User: What chemical problem does this site pose for a nanobody?

Model: The target is the ligand binding domain of an AsnC/Lrp transcription regulator from Coxiellaceae. Its strands and loops mix large aromatic side chains with polar and charged groups, so a binder has to cover greasy surface without burying polar atoms unpartnered. The structures and binding effects here are a computer model's plausible guesses, not measurements.

User: Here are the sequences, each numbered sequentially, without an antibody numbering scheme.

Target: MAWHAFIAIKCNGKLNENHWEQVKQWAEVDKVWSSMGDWDFWMEANDNIKNTSDLEKLVFKLRKEPWVQSTTTYWWKEV

Starting nanobody: DVQLVESGGGLVQPGGSLRLSCAASESISSYDLIAWYRQGPGEQRELVAVIAYDGNTAYADSVKGRFTISRDNAKNMVYLLMSNLRPEDTAVYYCNRARQGPWGQGTQVTVSS

The two are predicted to dock like this:
């Protein structure tokens, strides 16, 4: 079974291609998605996220980046 | 399980528009994250657009600015408005409830002159 998670990200300041290119290289990240609305981009986690603890660590890692203002996580387990 | 039925596909010329519909058998107003996927000939199914229960959306780069996902909770419907269609958008389109459920039959979209 795989966990699926989307994390919406709001950046400090203007959206920067360097930020999502950085995130795309992370071991936990599958894809990065453009967003329309209040969020700057979304990321989709990959199969390395096996439980809620792994997801919490990823969110913590993301929030440690100085360019991250806030995040919101949507997650589910594929049946 | 909630069952989702796709419709609204068809043959359209490049630059044209279509609105796909995703009809749910039960209410979709709680906690559901609904997504549209597509699968082109010989390709793996790819995520196209997602809409969260709070109204937030995200799109694949290949469709950003051309496709709009929306939901109407009163009608138990999710829509994908596709505009400025291109031949590479040719695929079977599926909607799916991210938390569960089997894939539906999909709806064919063919973009050709």
């Amino acid at each position: 079974m795989a966990w699926h998670a989307f994390i919406a990200i709001k950046c400090n300041g203007k959206l920067n291609e360097n930020h999502w290119e950085q995130v795309k290289q992370w071991a936990e990240v599958d894809k990065v998605w453009s967003s329309m609305g209040d969020w700057d981009f979304w990321m989709e986690a990959n199969d390395n996220i096996k439980n809620t603890s792994d997801l919490e660590k990823l969110v913590f890692k993301l929030r440690k980046e100085p360019w991250v203002q806030s995040t919101t996580t949507y997650w589910w387990k594929e049946v | 399980d909630v069952q989702l039925v796709e419709s609204g596909g068809g043959l359209v010329q490049p630059g044209g528009s279509l609105r796909l519909s995703c009809a749910a058998s039960e209410s979709i107003s709680s906690y559901d994250l609904i997504a549209w996927y597509r699968q082109g000939p010989g390709e793996q199914r790819e995520l196209v657009a997602v809409i969260a229960y709070d109204g937030n959306t995200a799109y694949a780069d290949s469709v950003k600015g051309r496709f709009t996902i929306s939901r109407d909770n009163a009608k138990n419907m999710v829509y994908l408005l596709m505009s400025n269609l291109r031949p590479e958008d040719t695929a079977v389109y599926y909607c799916n409830r991210a938390r569960q459920g089997p894939w539906g039959q999909g709806t064919q979209v063919t973009v050709s002159s």

The first trial is R99K, in the binder's CDR3. What happens?

Model: Predicted binding is about the same. Lysine keeps arginine's positive charge, but neither version settles into a reliable pose, so there are no contacts to compare. The starting design remains the best design so far.

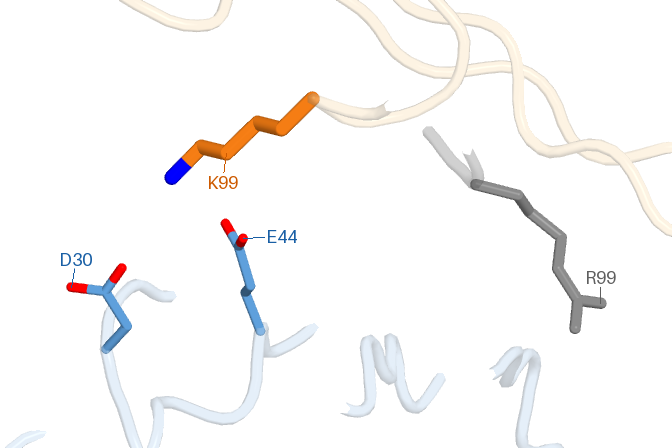
R99K near target D30 and E44, with the old binder laid onto the new pose; in close-ups the old side chain is gray, the new one orange and target residues blue. Throughout, dashed lines are the polar contacts of just the one model drawn; only those that persist from model to model count as bonds in the text.

User: What about A52Y with A58L, in CDR2?

Model: The pair is predicted to bind more weakly and is dropped. Both substitutions add bulk, but without a dependable pose, contacts cannot explain the loss.

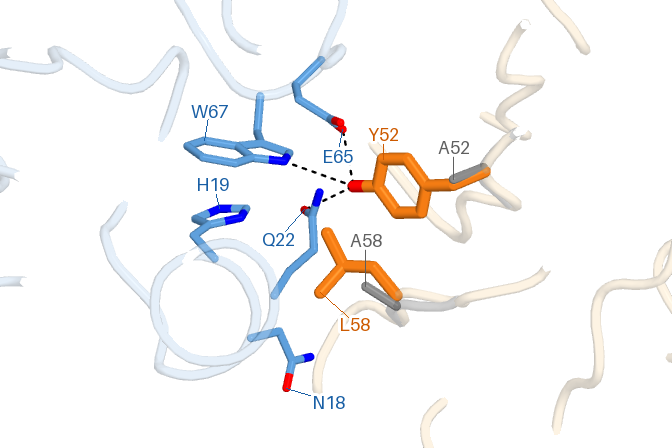
A52Y and A58L with target N18, H19, Q22, E65 and W67, the old binder overlaid on the new pose.

User: And L33R in CDR1, together with D54G and N56D in CDR2?

Model: This design is also predicted to bind more weakly. A hydrophobic side chain becomes positive and a negative charge moves along CDR2, but the placement stays uncertain and no single substitution can be blamed.

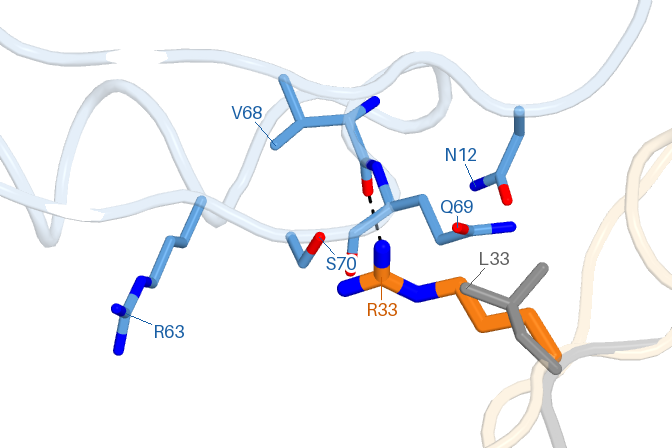
L33R with target N12, R63, V68, Q69 and S70, the old binder overlaid on the new pose.

User: What does N56Y do alone?

Model: It leaves predicted binding essentially unchanged. Where asparagine had no defined contacts, the tyrosine hydrogen-bonds to target W39 and rests against W39 and W42. An aromatic ring suits such neighbours, yet brings no overall gain, so it is not kept.

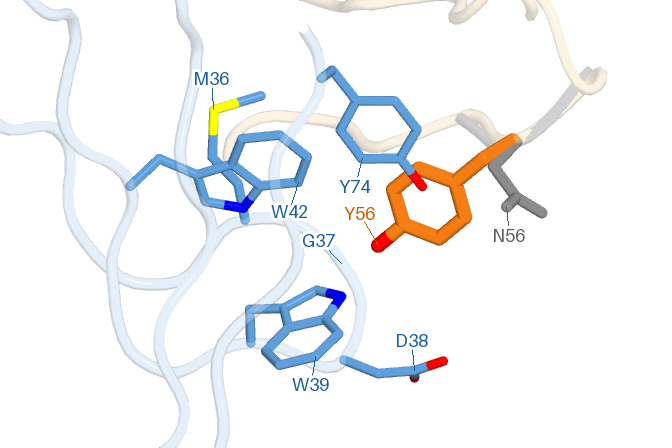
N56Y with target M36, G37, D38, W39, W42 and Y74, the old binder overlaid on the new pose.

User: How does A58W fare?

Model: It is predicted to bind more weakly. Both trials that enlarge binder A58 lose ground, which may mean space is limited, though no trustworthy pose confirms that.

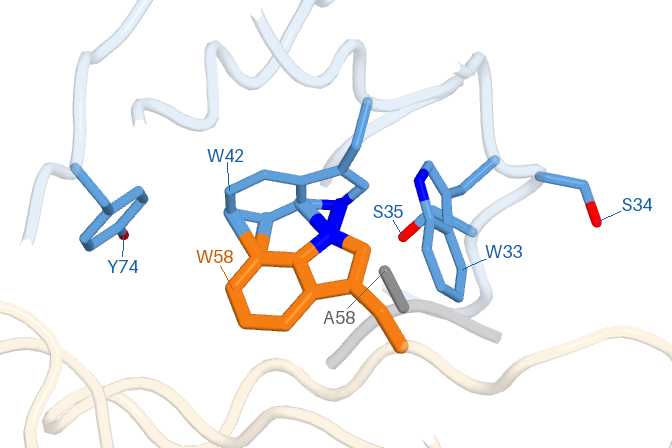
A58W beside target W33, S34, S35, W42 and Y74.

User: What about D54E with N56S?

Model: The prediction is weaker binding. One lengthens an acidic side chain and the other shortens a polar one, but the binder's position remains unresolved, and so does the reason.

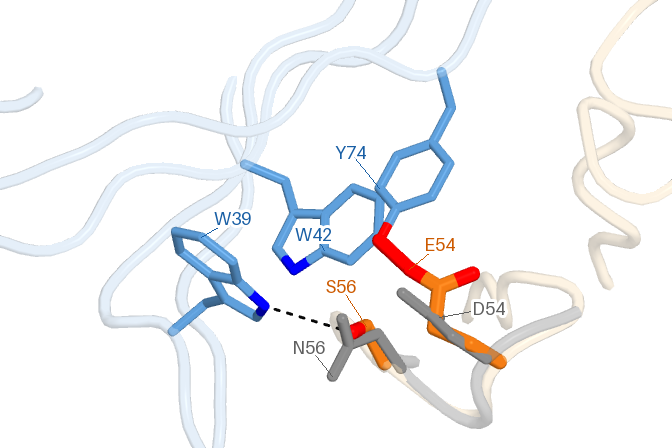
D54E and N56S near target W39, W42 and Y74.

User: And Y59L, at the end of CDR2?

Model: Predicted binding hardly moves. Exchanging the ring for an aliphatic side chain does not give the binder a definite seat, so the starting design stands.

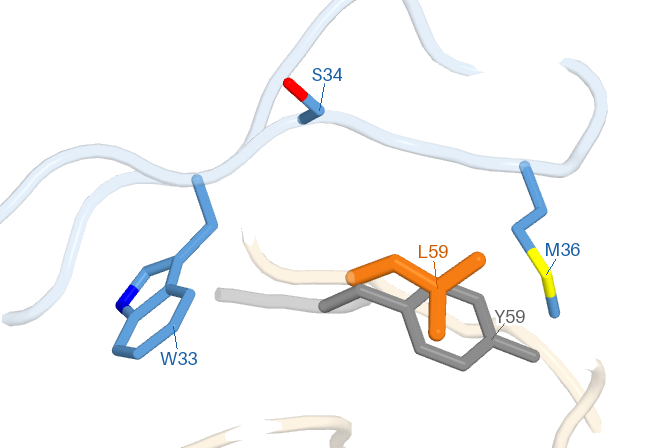
Y59L beside target W33, S34 and M36.

User: What happens with L33Y, Y53K and A98Y, one in each CDR?

Model: Together they are predicted to bind more weakly. Rings arrive at 33 and 98 while one at 53 gives way to a charge. There are no credible contacts to separate their effects.

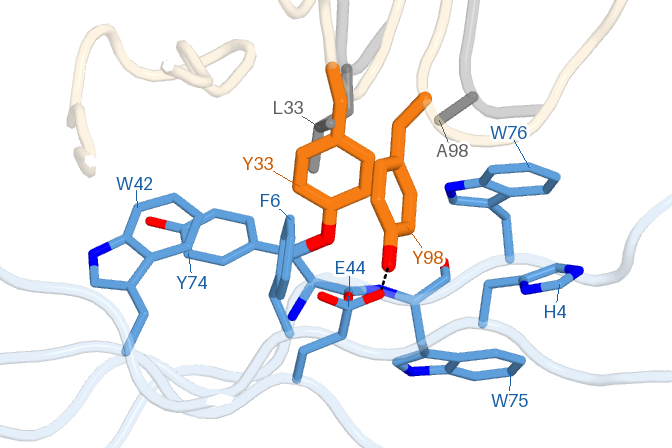
L33Y and A98Y with target H4, F6, W42, E44, Y74, W75 and W76.

User: What does D54I do?

Model: Weaker binding is expected. Isoleucine puts a greasy group where the loop had a charge, but with the pose still undetermined, the cause is unclear. The substitution is discarded.

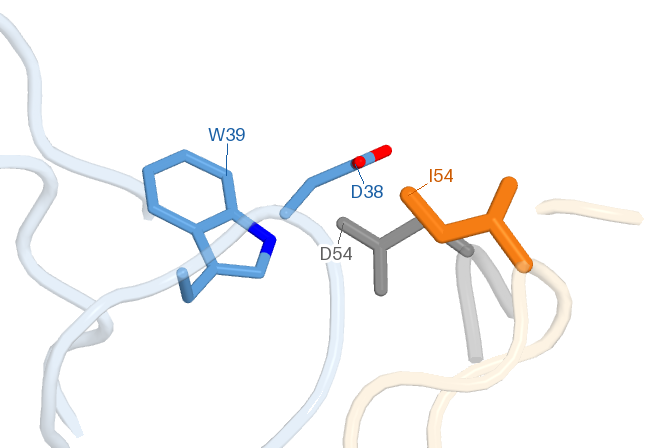
D54I near target D38 and W39, the old binder overlaid on the new pose.

User: How about I34M in CDR1, with T57G and Y59I in CDR2?

Model: This design is predicted to bind far more tightly and becomes the best design so far. A defined pose appears. The backbone of binder G57 hydrogen-bonds to the backbone of target M36, and also to W42. Binder I59 pairs its backbone with that of target S34 and lays its side chain against M36.

CDR2 thus runs alongside a target strand. Glycine may allow the close approach, while isoleucine favors strand geometry and suits a methionine neighbour. The binder's own M34 makes no persistent target contact. All three substitutions carry forward and share the credit.

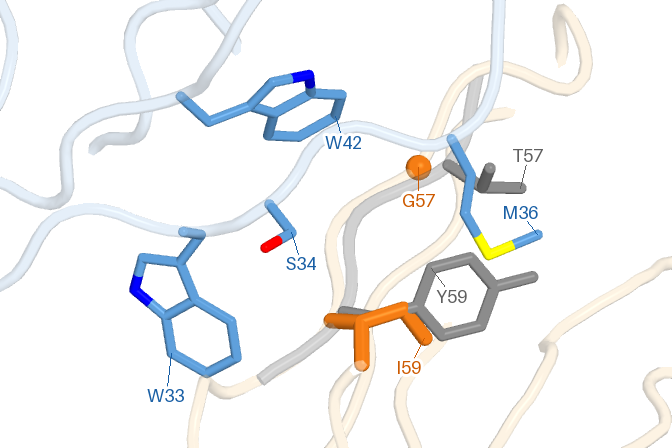
T57G and Y59I with target W33, S34, M36 and W42.

User: On that design, what does A98W do in CDR3?

Model: It is predicted to bind much more tightly again, and is kept. The alanine touched target W76 and hydrogen-bonded to it through its backbone. The tryptophan instead lies against target H4, A5, F6 and W75, plausibly covering aromatic surface that a methyl group cannot reach.

The interface adjusts around it. Binder R99 and Q100 now meet W76, and I59 adds side-chain contact with S34, while L33 leaves W76 and V50 leaves W42.

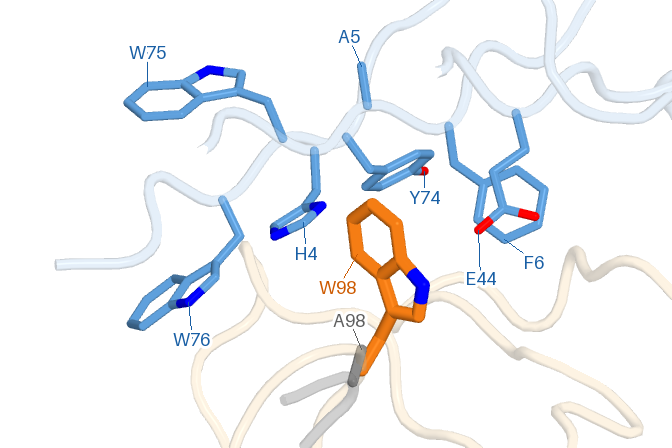
A98W among target H4, A5, F6, E44, Y74, W75 and W76.

User: What about A52G, N56K and R99N together?

Model: They are predicted to bind far more weakly and are dropped. Binder A52 had touched target Y74, while N56 sat against W39 and hydrogen-bonded to the backbone of D38. R99 had a salt bridge with E44, a hydrogen bond to H4, and contact with H4 and W76. Now the pose itself is in doubt. Asparagine lacks arginine's reach and charge, a likely cost, but any of the three could contribute.

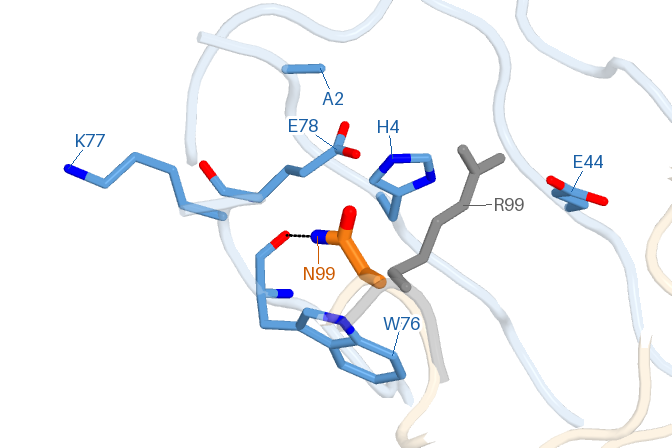
R99N with target A2, H4, E44, W76, K77 and E78.

User: And V50I with I59V, both in CDR2?

Model: Much weaker binding is predicted. Binder I50 retains valine's contact with target F6 and adds W42. V59 keeps the backbone bond to S34 and touches M36, but no longer leans on S34. The hydrogen bonds from binder N56 to D38 and G57 to W42 disappear, as does L33's contact with W42, although D54 gains a bond to Y74. Moving just one methyl group between positions seems to disturb a close fit, so neither substitution stays.

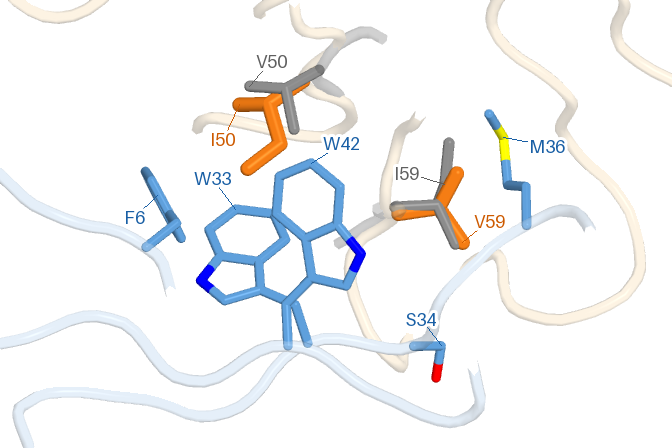
V50I and I59V with target F6, W33, S34, M36 and W42.

User: What comes of I59Q with Q100L in CDR3?

Model: This pair is predicted to bind far more weakly and is set aside. Binder L100 meets target W76 as glutamine did. Q59 preserves the backbone bond and M36 contact but stops nestling against S34. Binder V50 gains W42, while T68 loses M36, W98 loses W75 and R99 loses W76. A flexible, polar side chain may support the strand pairing less well, though its effect is not isolated.

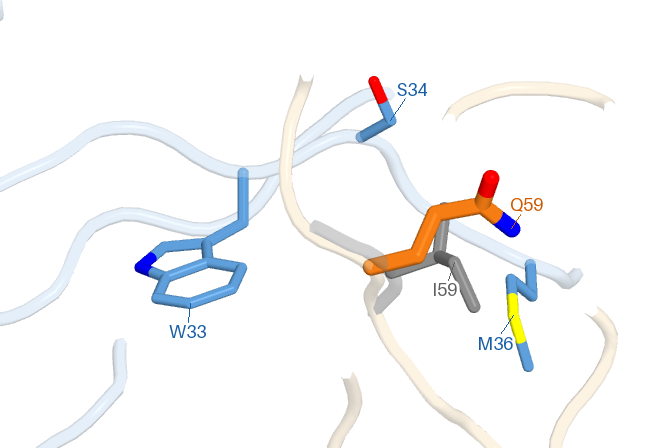
I59Q beside target W33, S34 and M36.

User: What about I59Y with Q100R?

Model: The design is predicted to bind much more weakly, so the best design so far is unchanged. Binder R100 still touches target W76. The restored Y59 keeps the backbone bond and M36 contact, but also gives up packing against S34. Binder T68 parts from M36, and W98 trades W75 for contact and a backbone hydrogen bond with W76. The ring may fit less well than isoleucine, but this trial alone cannot separate the substitutions.

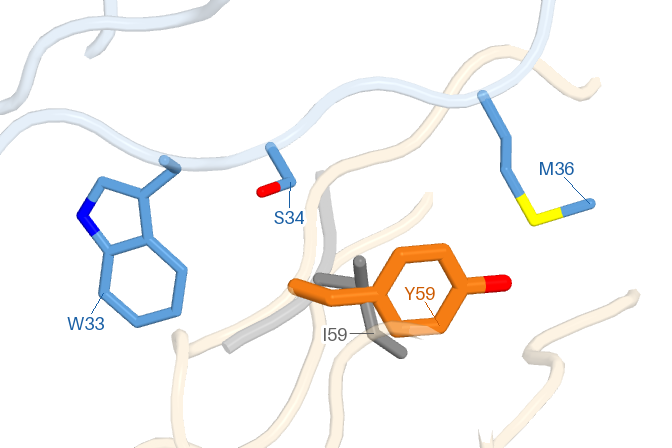
I59Y beside target W33, S34 and M36.

User: How do D54S and G57L fare?

Model: They are predicted to bind far more weakly and are not kept. Binder D54 only grazed target Y74, whereas G57 made backbone hydrogen bonds to M36 and W42. No reliable pose survives. Leucine is the likelier cause, since it adds bulk and restricts the backbone where the chains come close, though D54S may contribute.

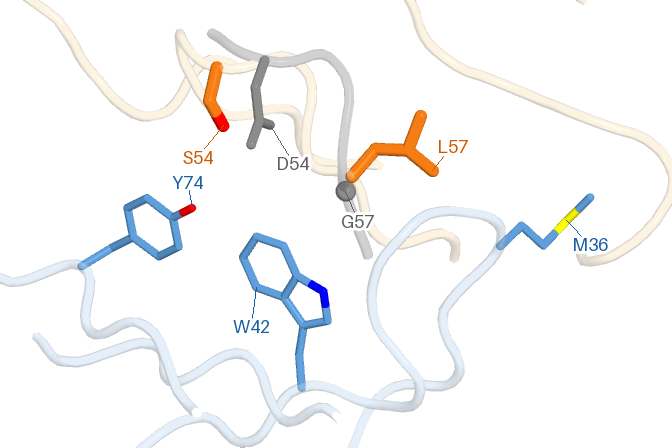
D54S and G57L with target M36, W42 and Y74.

User: And Y31S in CDR1 with Q100R?

Model: This pair is predicted to bind more tightly, and both substitutions are kept. Binder S31 only brushes target Y74, as the tyrosine did. R100 takes glutamine's place against W76, while R99 loses that contact. Arginine can lie favorably on an indole ring, but the contacts do not clearly explain the gain. Since Q100R is tolerated here, I59Y probably caused the earlier pair's loss.

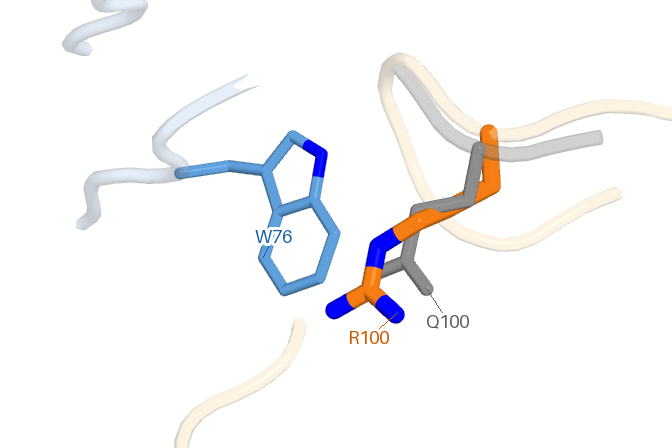
Q100R beside target W76.

User: Which design is best overall?

Model: The one with Y31S, I34M, T57G, Y59I, A98W and Q100R. It is predicted to bind far more tightly than the start, with a confidently modelled interface.

Final nanobody: DVQLVESGGGLVQPGGSLRLSCAASESISSSDLMAWYRQGPGEQRELVAVIAYDGNGAIADSVKGRFTISRDNAKNMVYLLMSNLRPEDTAVYYCNRWRRGPWGQGTQVTVSS

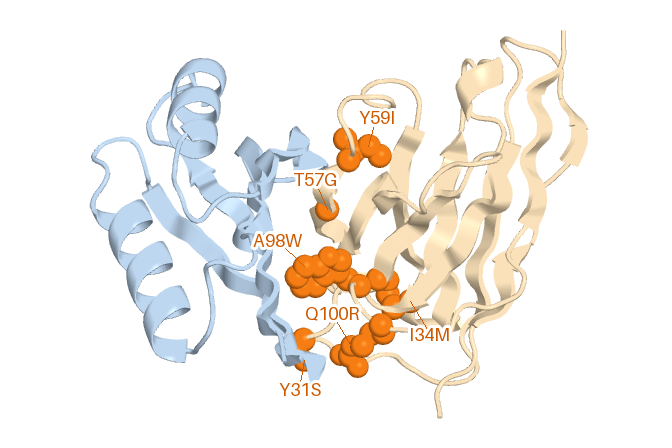
The whole final complex, with the target pale blue, the binder pale orange and side chains that differ from the start as orange spheres.

User: So what does this target want from a binder?

Model: The predictions favor backbone pairing with target S34 and M36, using glycine at binder 57 and isoleucine at 59. Binder N56 adds a hydrogen bond at the neighbouring loop, and framework D61, K64 and T68 support the strand contact.

They also favor hydrophobic cover for the aromatic face. Binder L33, L47, V50, A52 and A58 between them meet target F6, W33, W42 and Y74, while tryptophan at 98 spans H4, A5, F6 and W75. Beside it, a long positive side chain at binder 99 pairs with target E44, and R100 rests on W76.

The predictions argue against bulk at binder 57 or 58, replacing I59, and losing the charge at 99. Most of those warnings come from combined substitutions, and the one at 58 comes from designs with uncertain poses, so they are less secure than the case for W98.